Q: The target is a phosphodiesterase, or possibly one domain of it, with this sequence: MLPEKFFIQISDTHLFEDPQARLWDVAPDPMLDRALHALGEIVQRAAFVLVTGDCSADGSPASYRRLAQKLSALNVPVHYMPGNHDDAATMSRVLLARDLKAGEKLSQTFEACGWRFILLDSSIRGQESGGLGASQRAWLRESLAAAKGVPTIVCVHHNPLPVGSAWLDPMMIADADGLLEILDASPHVRAVLFGHVHQVFEEQRDGTHYLSAPSTFFQFKPNSQDFERDDRQPGVRLIGLDAQAMTTTVWRLGERLRT

The starting minibinder is: MDAIDLFIKKTDNKELKKKAKKVKKGKATKKDILYFLRHGEPAVIANYLSKLSEEKLKELAYEYVNYIPKPFFSKYLMEKFGVKKE

A: All structures and binding outcomes here are computed estimates, and none has been measured.

Q: What does p.Ala3Val do in the binder's first helix?

A: It is predicted to boost binding, so this mutant becomes the baseline. Ala3 rests against the target's Asp58, and valine keeps that contact while reaching Ser60, probably filling a little spare room. The binder's Asp2 also loses an unfavorable approach to the target's like-charged Glu17.

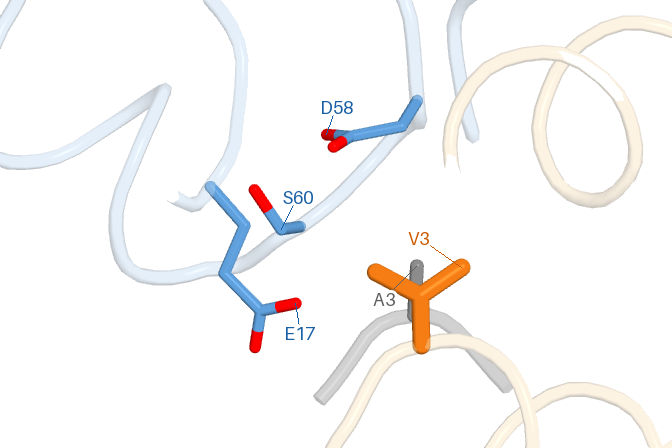
The binder's p.Ala3Val, with the old side chain in gray, the new one in orange, and target residues Glu17, Asp58 and Ser60 in blue. The close-ups each come from a single predicted structure, whose polar contacts are dashed; only those that persist from model to model count as bonds in the text.

Q: And p.Ala46Lys, in helix 4?

A: The mutation is predicted to diminish binding sharply, so Ala46 stays. Alanine only grazes the target's Phe16, Ala57 and His85. The mutant has no reliable pose, but a long, charged side chain may not fit there.

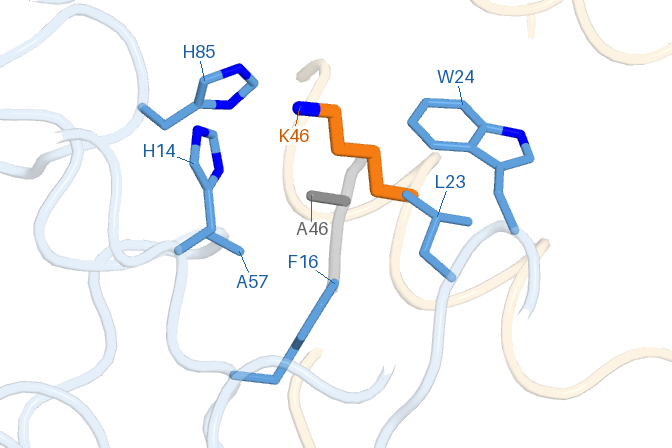
p.Ala46Lys near the target's Phe16, Ala57 and His85.

Q: How does p.Tyr76Leu fare in helix 6?

A: Predicted binding is essentially unchanged, and the baseline keeps tyrosine. Tyr76 lies against the target's Leu23 and Trp24, whereas leucine meets Trp24, Phe218 and Phe227. The binder's Lys75 gains a salt bridge to the target's Asp226, but both it and the binder's Phe72 lose touch with Trp24. These and other shifts seem to cancel out.

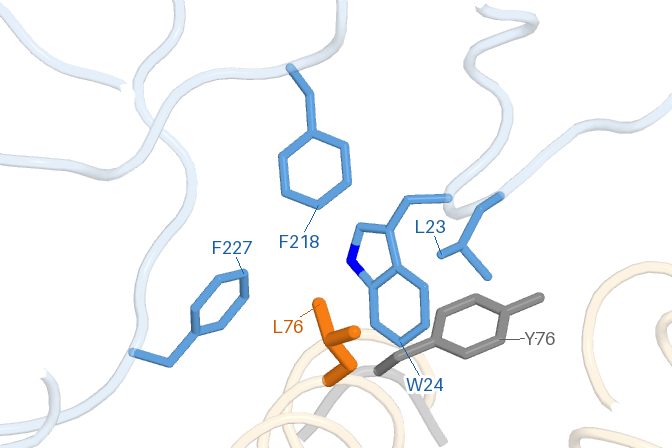
p.Tyr76Leu with the target's Leu23, Trp24, Phe218 and Phe227.

Q: What about p.Phe73Leu, in the same helix?

A: It is expected to diminish binding greatly and is dropped. Phe73 merely brushes the target's Leu23 and His85, and the mutant cannot be placed with confidence. Such light contacts do not explain the loss.

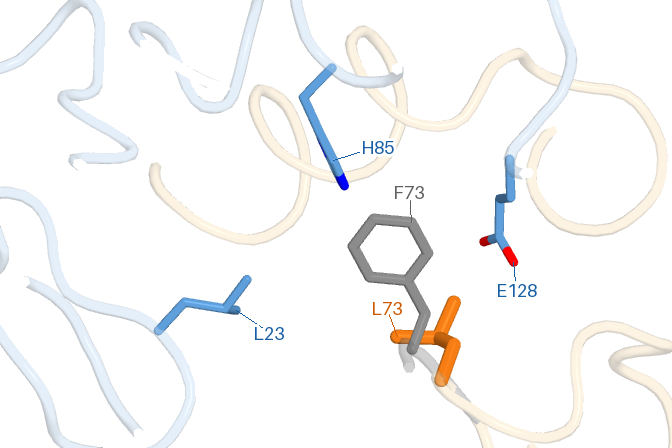
p.Phe73Leu beside the target's Leu23, His85 and Glu128.

Q: What happens with p.Ala46Arg?

A: Arginine is predicted to diminish binding severely, leaving the baseline as it is. As with lysine, no dependable pose emerges. The space by the target's Phe16, Ala57 and His85 may exclude bulk, positive charge or both.

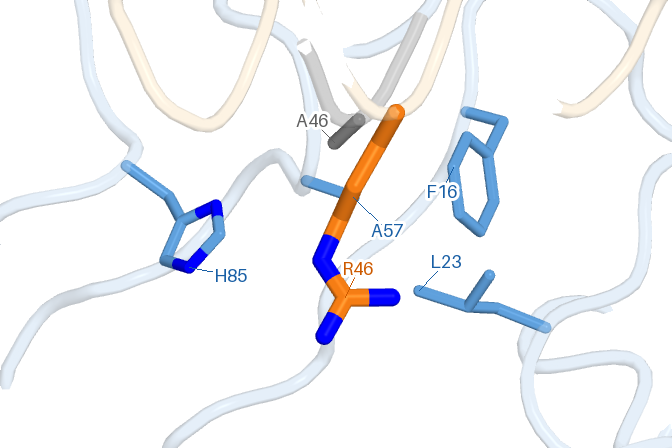
p.Ala46Arg laid onto the earlier design's pose, near the target's Phe16, Ala57 and His85.

Q: And p.Pro71Ala, in helix 6?

A: This mutant is predicted to diminish binding substantially, so proline remains. Pro71 sits against the target's Met171, while the mutant's placement is uncertain. Proline may supply both a nonpolar contact and a rigid backbone that positions the binder's Phe72.

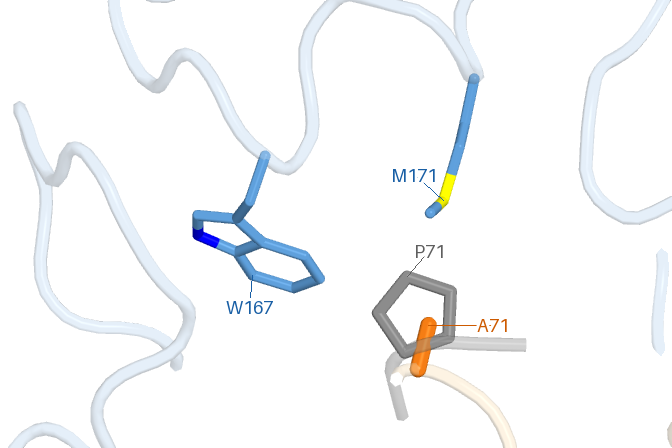
p.Pro71Ala laid onto the earlier design's pose, with the target's Trp167 and Met171.

Q: What does p.Phe73His do?

A: It is set aside, being predicted to diminish binding steeply. No trustworthy pose shows what replaces the faint contacts with the target's Leu23 and His85. Histidine keeps a ring but is smaller and more polar, so a ring alone appears insufficient.

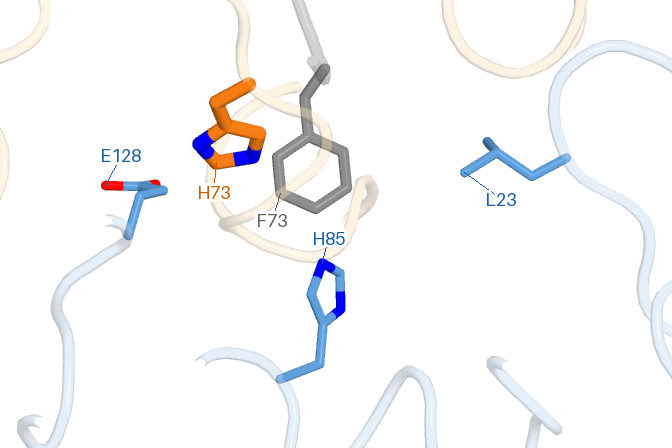
p.Phe73His beside the target's Leu23, His85 and Glu128.

Q: How about p.Val3Leu?

A: Leucine is predicted to diminish binding markedly, and Val3 stays. Valine nestles against the target's Asp58 and Ser60, whereas this mutant finds no convincing pose. The longer side chain perhaps overfills the space.

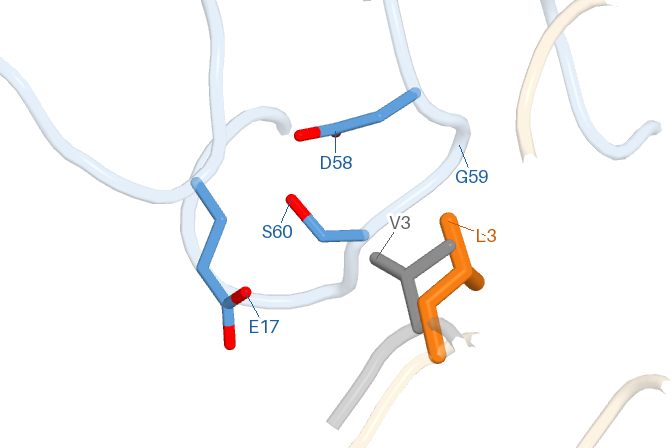
p.Val3Leu with the target's Glu17, Asp58, Gly59 and Ser60.

Q: What comes of p.Glu41Trp, in a binder loop?

A: The mutation is predicted to boost binding and joins the baseline. Glu41 lies against the target's Arg125 and Gly126, forming a salt bridge with the arginine. Tryptophan gives up the bridge but touches both residues. Its broad ring plausibly covers them better, and an exposed salt bridge often contributes little.

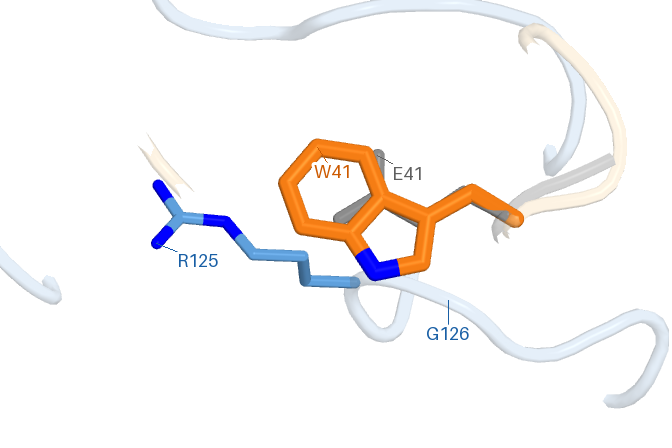
p.Glu41Trp against the target's Arg125 and Gly126.

Q: And p.Val3Glu?

A: Glutamate is expected to diminish binding heavily, so it is not kept. The pose is unreliable, but valine's contacts suggest a reason: the mutation would put a longer, negative side chain beside the target's Ser60 and acidic Asp58.

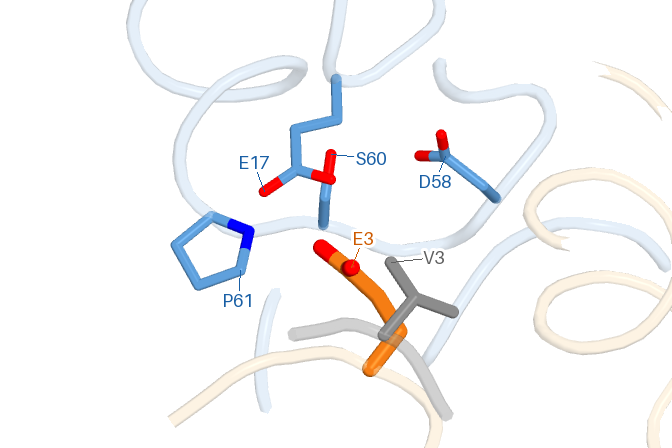
p.Val3Glu near the target's Glu17, Asp58, Ser60 and Pro61.

Q: What is the effect of p.Lys10His, in the first helix?

A: Histidine is predicted to boost binding and is carried forward. Lys10 forms a salt bridge with the target's Asp87. His10 instead leans on the target's Arg125 and hydrogen-bonds to it, while the binder's Leu6 gains contact with Asp87. A mostly neutral ring probably suits the arginine better than another positive charge does.

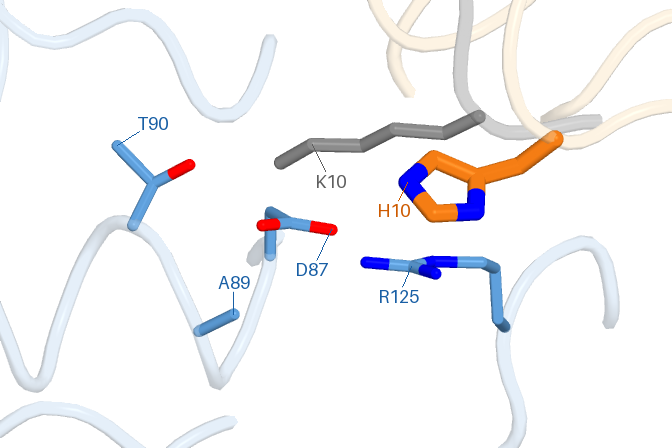
p.Lys10His with the target's Asp87, Thr90 and Arg125.

Q: What if p.Trp41Glu restores the original residue?

A: The reversal is predicted to diminish binding strongly, so Trp41 stays. Glutamate still touches the target's Arg125 and Gly126 and regains its salt bridge. However, the binder's His10 loses its hydrogen bond to Arg125, and its Leu6 leaves the target's Asp87. This suggests that Trp41 supports the arrangement around His10.

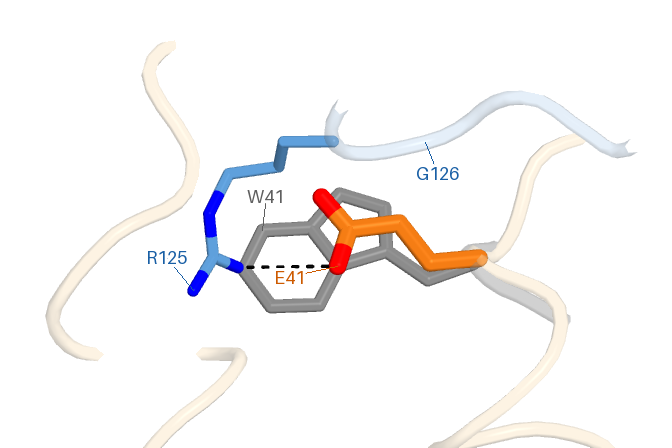
p.Trp41Glu against the target's Arg125 and Gly126.

Q: How does p.Lys70Arg fare, in the loop before helix 6?

A: It is predicted to boost binding greatly and enters the baseline. Lys70 hardly reaches the target's Glu128, but arginine, with its broad charged tip, forms a salt bridge there. The binder's Lys75 trades a hydrogen bond to the target's Phe227 backbone for a salt bridge with Glu228. The binder's Glu79 gains a hydrogen bond to the target's Trp24 and a salt bridge with Arg229. The benefit may therefore extend along helix 6.

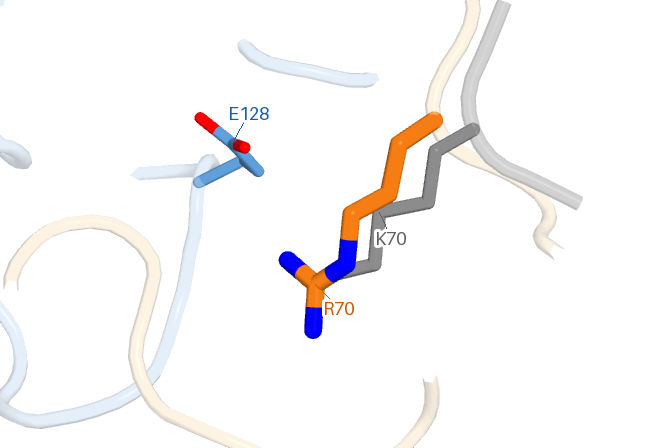
p.Lys70Arg with the target's Glu128.

Q: And p.Phe73Met?

A: Computed binding stays about level, and Phe73 is retained. Phenylalanine now rests on the target's Leu23, which methionine only skims. A flexible, nonpolar chain may substitute where leucine and histidine do not, though those mutants come from an earlier baseline.

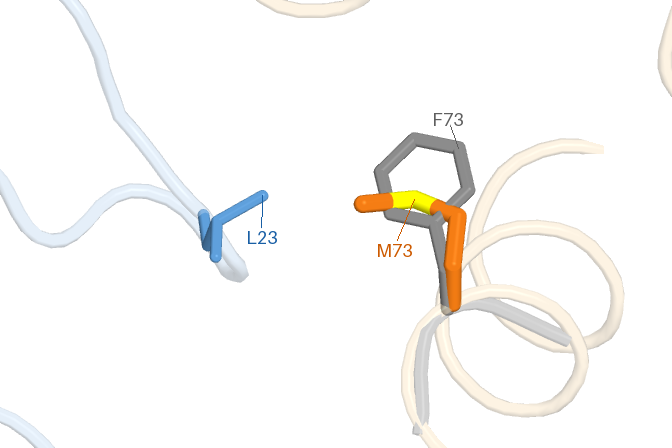
p.Phe73Met beside the target's Leu23.

Q: What does p.Pro42Tyr do in helix 4?

A: Tyrosine is predicted to diminish binding drastically and is left out. Pro42 fits against the target's Gly126, Gln127 and Glu128, while the mutant lacks a credible pose. A bulky ring could crowd that loop, and losing proline could loosen the binder's backbone.

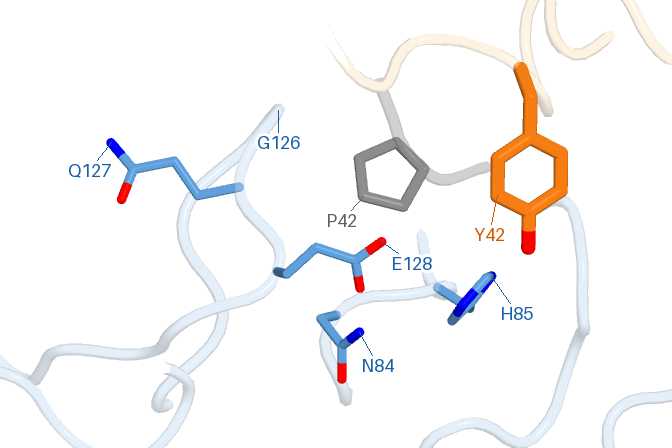
p.Pro42Tyr laid onto the earlier design's pose, near the target's Gly126, Gln127 and Glu128.

Q: Which design is best overall?

A: The one combining p.Ala3Val, p.Lys10His, p.Glu41Trp and p.Lys70Arg. It is predicted to bind far better than the starting design, with a confidently modelled interface. Its sequence is: MDVIDLFIKHTDNKELKKKAKKVKKGKATKKDILYFLRHGWPAVIANYLSKLSEEKLKELAYEYVNYIPRPFFSKYLMEKFGVKKE

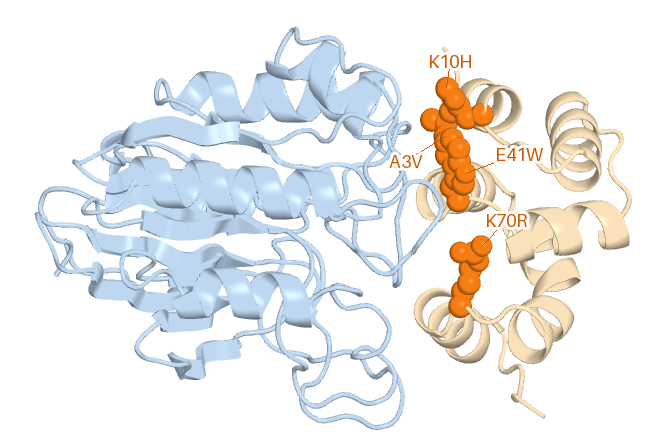
The final complex, with the target in pale blue, the binder in pale orange, and side chains that differ from the start as orange spheres.

Q: What does this target want from a binder?

A: The predictions favor tryptophan at binder position 41 and histidine at 10 around the target's Arg125, and arginine at 70 facing its Glu128. They also favor compact residues at close quarters: valine at 3, alanine at 46, and proline at 42 and 71.

The binder's Phe72 covers the target's nonpolar patch of Leu23, Trp24, Phe218, Phe220 and Phe227. Beside it, position 73 accepts phenylalanine or methionine, and 76 tyrosine or leucine. Polar contacts link the binder's Asn47 to the target's Glu17 and Asp58, Lys51 to Glu17, Lys75 to Glu228, and Glu79 to Trp24 and Arg229, although these binder positions, like 72, are untested by mutation.

The predictions disfavor leucine or glutamate at 3, glutamate at 41 despite its salt bridge, tyrosine at 42, long basic side chains at 46, alanine at 71, and leucine or histidine at 73.